The target is a RidA family protein: MMERYDVGPRMSEMTVHNKVAYLSGQIPEDTSQDITGQTRQVLAEIDKLLALVASDRQHVLRAEVFLADIADFDGMNKAWDEWVVEGATPARATFEAKLAHAEWKVEIVITAAVP

The starting antibody Fv, its residues prefixed H: (heavy) or L: (light) and numbered sequentially along each chain: VH: QVQLPESGPRLVKPSETLSLTCSVSGESISSSYAIWTWIRQHPGKGLEWIGNILSNGNTHYSPSLKTRLTISIDTSKNQFYLRLNSATAADTAVYYCARLGPIPVEEGYYHYGIGVWGQGTTVTVSS VL: DIVMTQSPLSLPVTPGEPASISCRSSQSLARYNRNTKLDWYLQKPGQSPQLLIYLASNLFSGVPDRFSGSGSGTYFTLKISRVEAEDVGVYYCMQSRYPEYTFGQGTKVEIK

Structure prediction before any mutation:
């Protein structure tokens, strides 16, 4: 059975099916911060959403990281490396993309197992 | 049915530590389905979020209280705690514990919010 | 810090009359076309707060349909089409879009 969390007119914050959680793309709320700060905000929100379904950063299956500017790769990784768990890192891909709003330096899409 | 009775001393002297316990029943606090929360209400005023704790021990505190605040959890007792150091008269309030987490709104549909509150306990900080 | 400002702070009503409460946030709660994280609570005399309306406009289970919520962005309204005696208490809006969840000051609804 599908579960849907905070359903809006265009998107749900998260959906769950067959013990897999699909998070909406997470973006920084305070865009005045640099890439590392924006990434920390995004990762903190991901932690919160995973907790809603008894998941956590150790159960992330897939992470897709979208950067407005690929030159920000190292700054993003500074926050990422603080966040991941040794031995339980997700399958990650990083891309450059024009994001939906110019003030975002990063957006992260997460797929996670629900234990 | 989840219930969240608060307990602790009702009178605290200035400079002492305000300590409260929330006893959770109807749900295991070790579950990561919820974020356990403290909220207070000052006399004649509105509600103020204090902070919360996840079952794994991670905490988030109100910046105005952060330097004096500790929230902790004891999963073996199914309880979580509030400690506010260096109490002053400004800390006089009704203190609530609350459950922040998924609230079923229809079959298979959830709202992430505060769905269960304790009954509240009044703490007075006075000589 | 996101400031939530309610108006009016005191609302004396006659039973059967409509009532309207506004809530304004210092920043948009619907930025980037994302879901509006604005909930309304009622604290009846001597009781804990209880959820009335979630995500600005959805009635929570068991809440009478005389209640409604509307608004987006920075301005939100809770309406009671016909106030009943059981509706007395303090109404709070709360935002959960930004990390420091913040409440409005409350609107005290009482029978005059």
């Amino acid at each position: 059975m599908m579960e849907r969390y905070d359903v809006g007119p265009r998107m749900s914050e998260m959906t769950v099916h067959n013990k897999v959680a699909y998070l909406s793309g997470q973006i920084p709320e305070d865009t005045s911060q640099d890439i590392t700060g924006q990434t920390r905000q995004v990762l903190a929100e991901i932690d919160k959403l995973l907790a809603l379904v008894a998941s956590d950063r150790q159960h992330v299956l897939r992470a897709e990281v979208f950067l407005a500017d690929i030159a920000d790769f190292d700054g993003m990784n500074k926050a990422w490396d603080e966040w991941v768990v040794e031995g339980a890192t997700p399958a990650r891909a990083t891309f450059e993309a024009k994001l939906a709003h110019a003030e975002w330096k990063v957006e992260i899409v997460i797929t996670a197992a629900v234990p | 049915q989840v219930q969240l009775p608060e307990s602790g001393p009702r009178l605290v002297k200035p400079s002492e530590t305000l300590s409260l316990t929330c006893s959770v029943s109807g749900e295991s606090i070790s579950s990561s389905y919820a974020i356990w929360t403290w909220i207070r209400q000052h006399p004649g005023k509105g509600l103020e979020w204090i902070g919360n704790i996840l079952s794994n021990g991670n905490t988030h505190y109100s910046p105005s209280l952060k330097t004096r605040l500790t929230i902790s959890i004891d999963t073996s007792k199914n309880q979580f705690y509030l400690r506010l150091n260096s109490a002053t008269a400004a800390d006089t309030a009704v203190y609530y514990c609350a459950r922040l987490g998924p609230i079923p709104v229809e079959e298979g549909y959830y709202h992430y919010g505060i769905g269960v509150w304790g009954q509240g306990t009044t703490v007075t900080v006075s000589s | 810090d996101i400031v939530m400002t309610q108006s009016p702070l005191s609302l004396p009503v006659t039973p059967g009359e409509p009532a309207s409460i506004s809530c304004r946030s210092s920043q948009s709660l619907a930025r980037y076309n994302r879901n509006t994280k604005l909930d309304w609570y009622l604290q009846k005399p001597g009781q804990s707060p209880q959820l009335l309306i979630y995500l600005a406009s959805n009635l929570f289970s068991g809440v009478p349909d005389r209640f409604s919520g509307s608004g987006s962005g920075t301005y939100f309204t809770l309406k009671i089409s016909r106030v009943e005696a059981e509706d007395v208490g303090v109404y709070y809006c709360m935002q959960s879009r930004y990390p420091e969840y913040t409440f409005g000051q409350g609107t005290k609804v009482e029978i005059k």

All structures and binding outcomes here are computed predictions, with no measurements behind them.

## Candidate 1: Two light-chain loops

What happens with glutamate in place of L:Asn33 and threonine in place of L:Pro99? The asparagine rests against target Arg10, while the proline has no consistent partner.

Result: Predicted binding is stronger, and this becomes the current lead. L:Glu33 only grazes target Arg10 and Met11, as L:Thr99 does Glu29 and Lys48, so the contacts leave the gain unexplained.

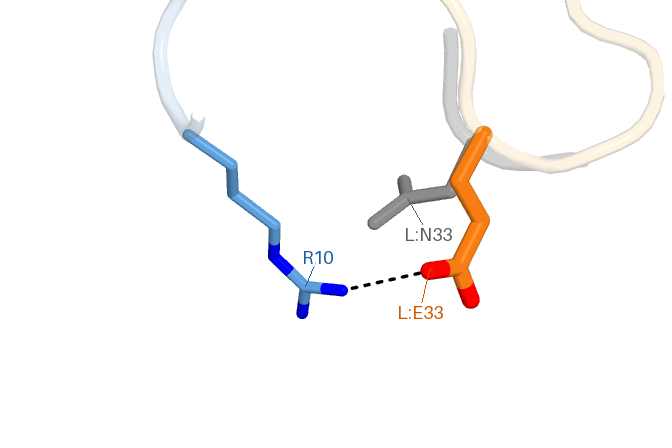
Glutamate in place of L:Asn33 near target Arg10, with the old side chain gray, the new one orange and the target blue. In every panel, a dashed line is a polar contact in that particular model; the discussion ignores those that don't recur across predictions.

## Candidate 2: Along CDR-H3

Can this loop take asparagine in place of H:Glu107, aspartate in place of H:Gly108 and tyrosine in place of H:His111? The originals respectively touch target Met1, pair with the Arg4 backbone and hydrogen-bond to Asp6.

Result: Computed binding drops sharply. The complex cannot be modelled reliably, so no single mutation can be blamed.

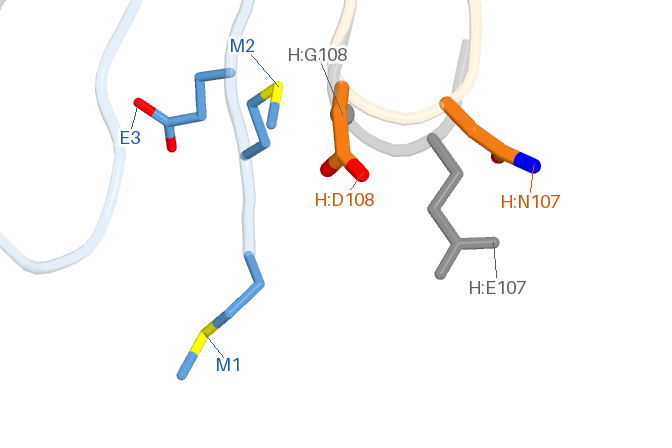
Aspartate in place of H:Gly108 and asparagine in place of H:Glu107, with target Met1, Met2 and Glu3.

## Candidate 3: Moving the rings

What about asparagine in place of H:Tyr110, phenylalanine in place of L:Arg34 and histidine in place of L:Asn35? The tyrosine lies against target Glu3 and Tyr5. The arginine hydrogen-bonds to the target backbone at Gly25, and L:Asn35 at Asp6 and Met11.

Result: Predicted binding is weaker. H:Asn110 adds hydrogen bonds to target Glu3 and Arg4, but the light chain loses those to Gly25 and Met11, perhaps a poor trade.

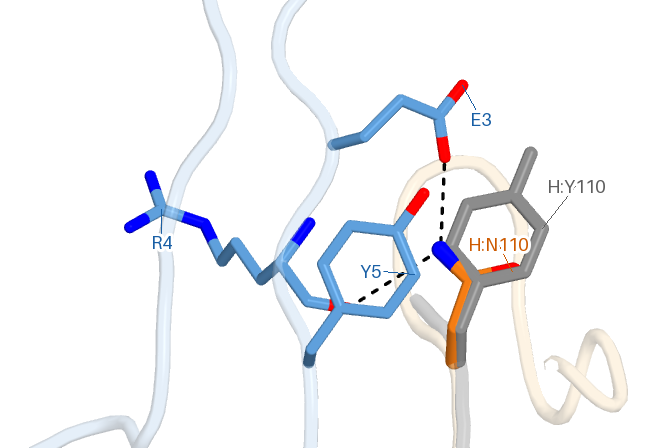
Asparagine in place of H:Tyr110, with target Glu3, Arg4 and Tyr5.

## Candidate 4: Around target Tyr5

How do valine in place of H:Pro102 and arginine in place of H:Tyr110 fare? Both originals contact target Tyr5.

Result: This candidate is much less likely to bind, by the model. H:Val102 additionally reaches target Leu52 and H:Arg110 forms a salt bridge with Glu3, but L:Lys37 loses its bridge to Glu13. The two rigid rings may have helped shape the loop.

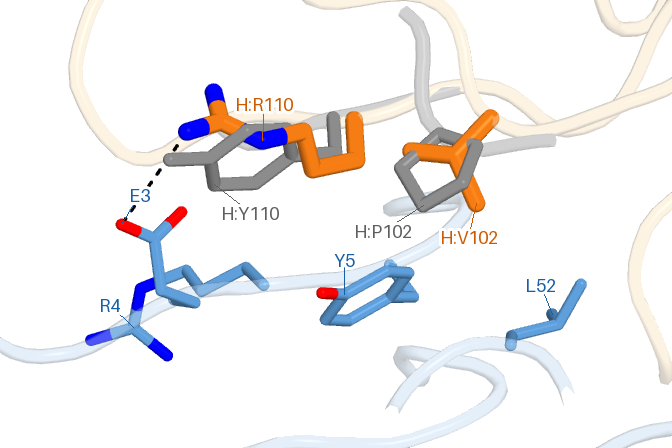
Arginine in place of H:Tyr110 and valine in place of H:Pro102, with target Glu3, Tyr5 and Leu52.

## Candidate 5: Two aliphatic positions

What follows from leucine in place of H:Ile35 and tyrosine in place of L:Leu55? H:Ile35 skims target Lys48, and L:Leu55 sits against Asp6.

Result: The pair is predicted to be very harmful. H:Leu35 meets target Leu52 and L:Tyr55 hydrogen-bonds to Asp6, but the antibody shifts and H:His111 loses its own Asp6 bond. The larger tyrosine may crowd this spot.

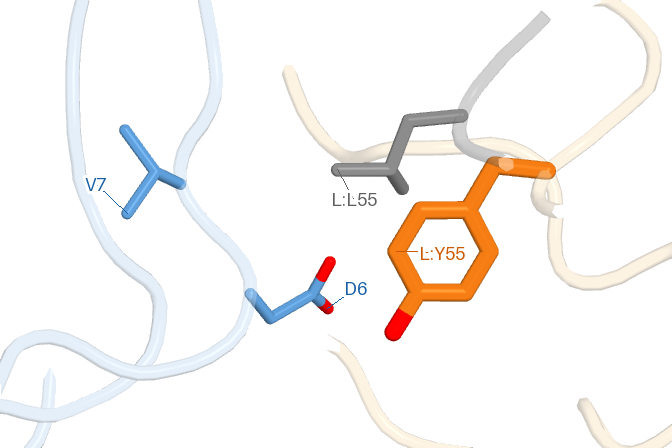
Tyrosine in place of L:Leu55, with target Asp6 and Val7.

## Candidate 6: A charge in CDR-H2

Does aspartate in place of H:His60 matter? The histidine makes no lasting contact with the target.

Result: Computed binding goes up, and the mutation joins the current lead. H:Asp60 forms a salt bridge with Lys48 on a target helix, which probably explains the gain.

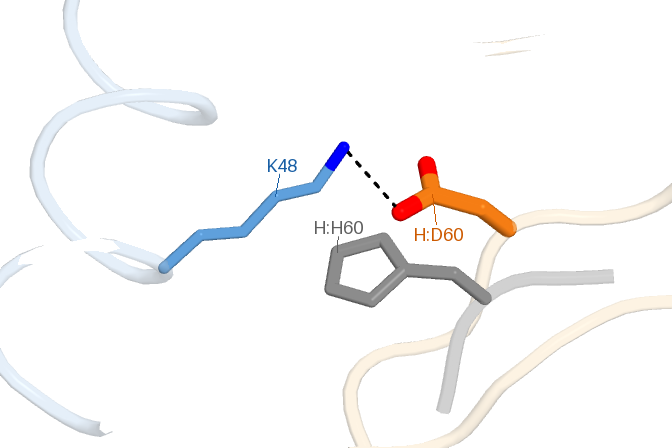
Aspartate in place of H:His60, with target Lys48.

## Candidate 7: Bulk in CDR-H1

What does isoleucine in place of H:Ser32 do? The serine just brushes target Ala51.

Result: Predicted binding is far weaker. H:Ile32 reaches target Ala54, but H:Ile35 loses Lys48 and H:Leu54 loses Asp47. The branched side chain may disturb how its neighbours sit on the helix.

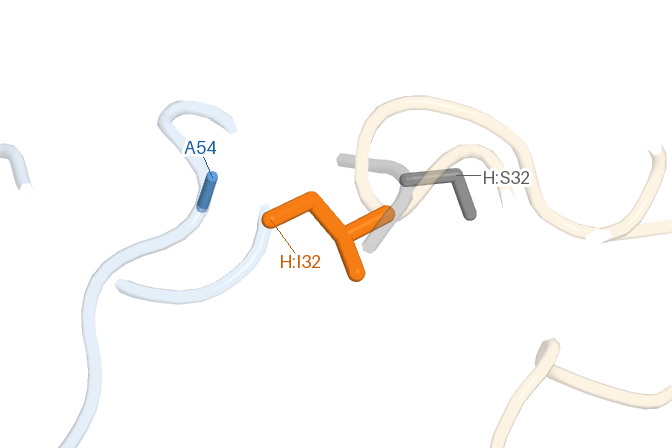
Isoleucine in place of H:Ser32, with target Ala54.

## Candidate 8: A ring in CDR-L1

What does phenylalanine in place of L:Arg34 do alone? The arginine touches target Met11, hydrogen-bonds to the Gly25 backbone and forms a salt bridge with Glu107.

Result: Computed binding goes down. Phenylalanine keeps the Met11 contact but can make neither polar interaction, the likely cost.

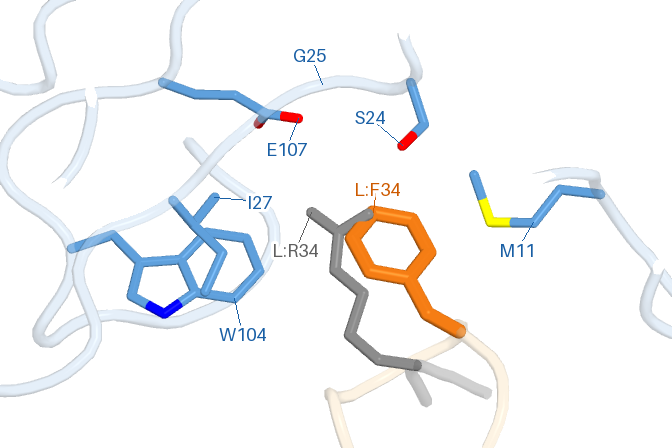
Phenylalanine in place of L:Arg34, with target Met11, Gly25 and Glu107.

## Candidate 9: Three loops at once

How about phenylalanine in place of H:Ser31, histidine in place of L:Glu33 and asparagine in place of L:Leu55? In the current lead, the serine grazes target Ala54, the glutamate hydrogen-bonds to His101 and the leucine contacts Asp6.

Result: Binding is much less likely, by the model. L:His33 bonds to target Arg10 instead, while H:Phe31 and L:Asn55 make only faint contact. L:Tyr32 also loses Ile27 and its bond to Glu103, so several losses may contribute.

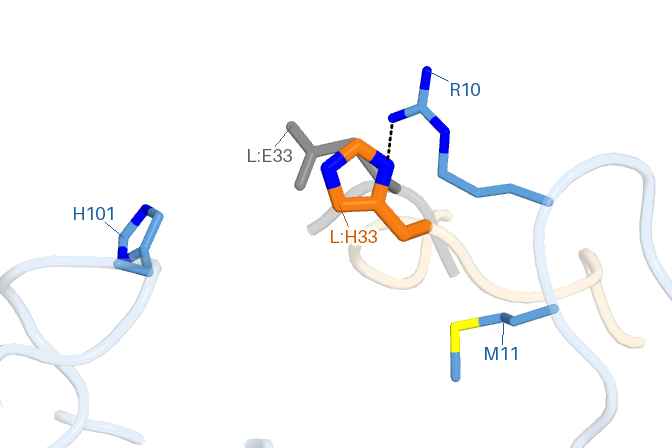
Histidine in place of L:Glu33, with target Arg10, Met11 and His101.

## Candidate 10: A polar exchange

Can asparagine serve in place of H:His111, which hydrogen-bonds to target Asp6?

Result: The mutation is predicted to be very harmful. The bond disappears, and L:Lys37 switches its salt bridge from target Glu13 to Asp6. Asparagine may lack the necessary reach or geometry.

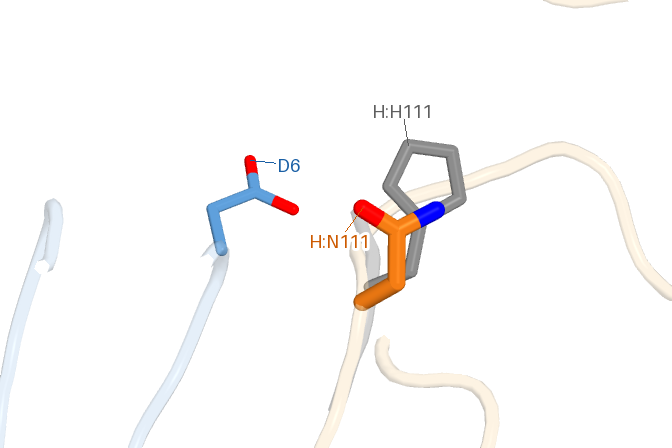
Asparagine in place of H:His111, with target Asp6.

## Candidate 11: Amide to hydrocarbon

What happens with valine in place of L:Asn35, which hydrogen-bonds to the target backbone at Asp6 and Met11?

Result: Predicted binding weakens. Valine nestles against target Asp6 and Gly8, but its side chain cannot hydrogen-bond, and new salt bridges nearby apparently fail to compensate.

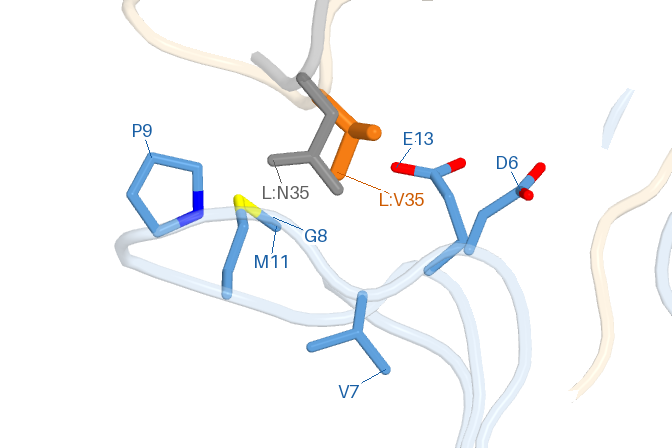
Valine in place of L:Asn35, with target Asp6, Gly8 and Met11.

## Candidate 12: Rearranging charges

What comes of valine in place of H:Glu107, lysine in place of L:Tyr32 and tyrosine in place of L:Arg34? The glutamate skims target Met1; L:Tyr32 contacts Ile27, His101, Glu103 and Trp104; the arginine engages Met11, Gly25 and Glu107.

Result: Computed binding falls. H:Val107 and L:Lys32 find no stable partners, and L:Tyr34 trades target Gly25 and Glu107 for a hydrogen bond to Glu13. The light-chain losses seem the likelier cause.

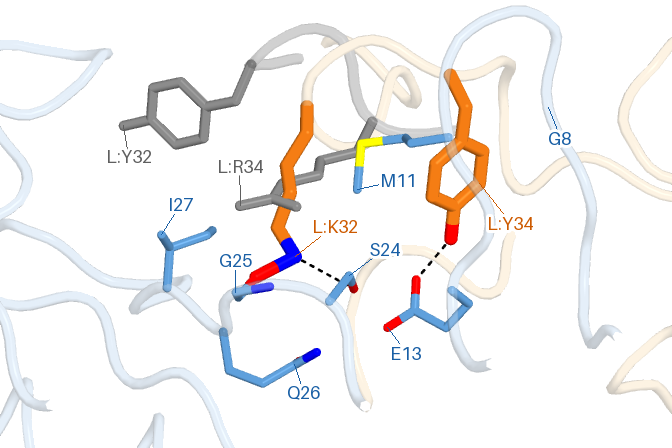
Lysine in place of L:Tyr32 and tyrosine in place of L:Arg34, with target Met11, Glu13, Gly25 and Ile27.

## Candidate 13: Ring to branch

How does valine in place of H:Tyr110 fare? The tyrosine contacts target Glu3 and Tyr5 while its backbone pairs with Arg4 and Asp6.

Result: Predicted binding is much weaker. Backbone pairing and contact with target Tyr5 survive, but the Glu3 contact goes and H:Pro102 loses Tyr5. The ring seems to support packing around it.

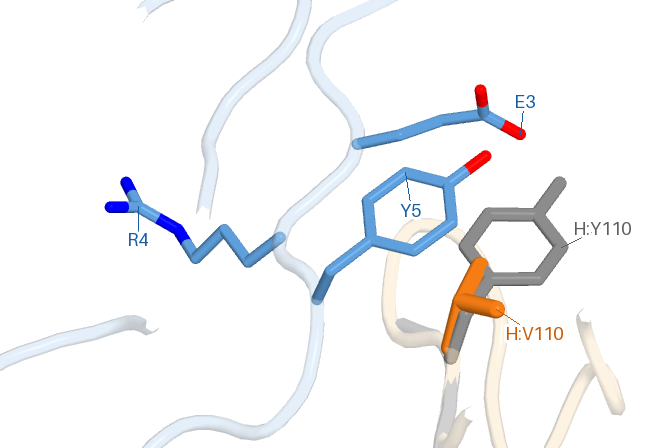
Valine in place of H:Tyr110, with target Glu3, Arg4 and Tyr5.

## Candidate 14: Shorter side chains

What about valine in place of H:Tyr109 and histidine in place of L:Arg31? The tyrosine leans on target Arg4 and Val7; the arginine brushes Glu29, Thr31 and Glu103.

Result: The pair is predicted to be harmful. Both replacements touch the target only lightly, and L:Tyr32 loses Ile27 and Glu103, suggesting a looser fit.

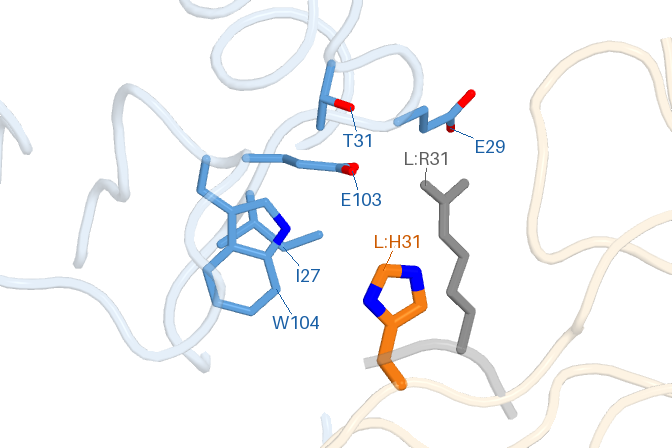
Histidine in place of L:Arg31, with target Ile27, Glu29, Glu103 and Trp104.

## Candidate 15: Three tyrosines

What happens with tryptophan in place of H:Tyr33 and leucine in place of both H:Tyr109 and H:Tyr112? The first covers target Leu52, Val53 and Ala54; the second, Arg4 and Val7; the third, Tyr5, Asp6 and Leu52.

Result: This candidate is more likely to bind, by the model, and becomes the current lead. H:Trp33 adds target Val114 and H:Leu112 adds Glu13, while H:Leu109 keeps only Arg4. Broader packing may explain the gain, though no mutation can be credited alone.

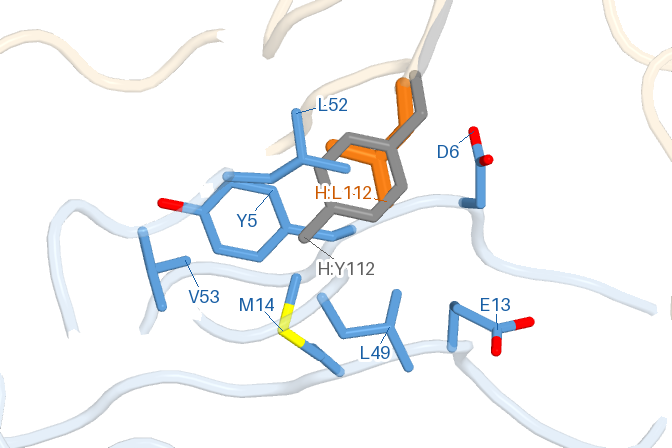
Leucine in place of H:Tyr112, with target Tyr5, Asp6, Glu13 and Leu52.

## Candidate 16: Acid to hydrocarbon

Does leucine in place of L:Glu33 make a difference? The glutamate now only grazes target Arg10 and Met11.

Result: Computed binding declines. Leucine hardly meets target Arg10, and L:Arg97 loses its salt bridge to Glu29, though L:Thr99 gains hydrogen bonds there. A negative charge may suit the surroundings of Arg10 better.

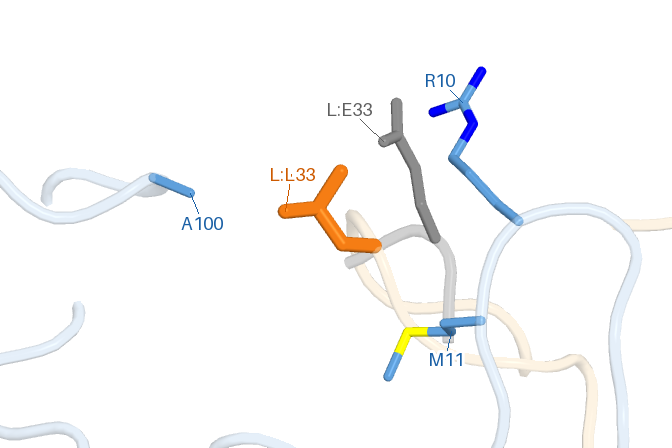
Leucine in place of L:Glu33, with target Arg10, Met11 and Ala100.

## What the predictions favor

Candidate 15 is the best overall, with far stronger predicted binding than the start. It carries H:Trp33, H:Asp60, H:Leu109, H:Leu112, L:Glu33 and L:Thr99.

Its sequence: VH: QVQLPESGPRLVKPSETLSLTCSVSGESISSSWAIWTWIRQHPGKGLEWIGNILSNGNTDYSPSLKTRLTISIDTSKNQFYLRLNSATAADTAVYYCARLGPIPVEEGLYHLGIGVWGQGTTVTVSS VL: DIVMTQSPLSLPVTPGEPASISCRSSQSLARYERNTKLDWYLQKPGQSPQLLIYLASNLFSGVPDRFSGSGSGTYFTLKISRVEAEDVGVYYCMQSRYTEYTFGQGTKVEIK

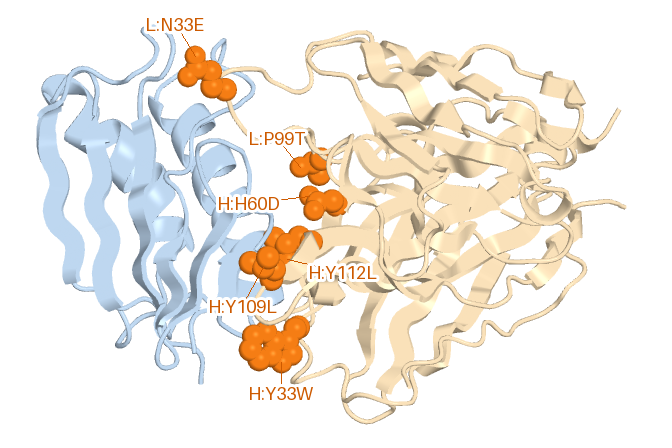
The final complex, with the target pale blue, the binder pale orange and mutated side chains as orange spheres.

Along target residues 3 to 6, the predictions favor backbone pairing with CDR-H3, an aromatic ring at H:Tyr110 and a hydrogen bond from H:His111 to Asp6. Around the target helix, they favor an acid, H:Asp60, facing Lys48. Hydrophobic H:Trp33 and H:Leu112 cover Leu52, though their predicted benefit is seen only together with H:Leu109.

In the light chain, they favor aromatic L:Tyr32 beside target Trp104, positively charged L:Arg34 reaching Gly25 and Glu107, the amide of L:Asn35 against the target backbone, and glutamate over leucine at L:Glu33. They argue against branched bulk at H:Ser32 and against trading well-placed hydrogen bonds for nonpolar contact. A new contact is no guarantee of better predicted binding when neighbouring residues lose theirs.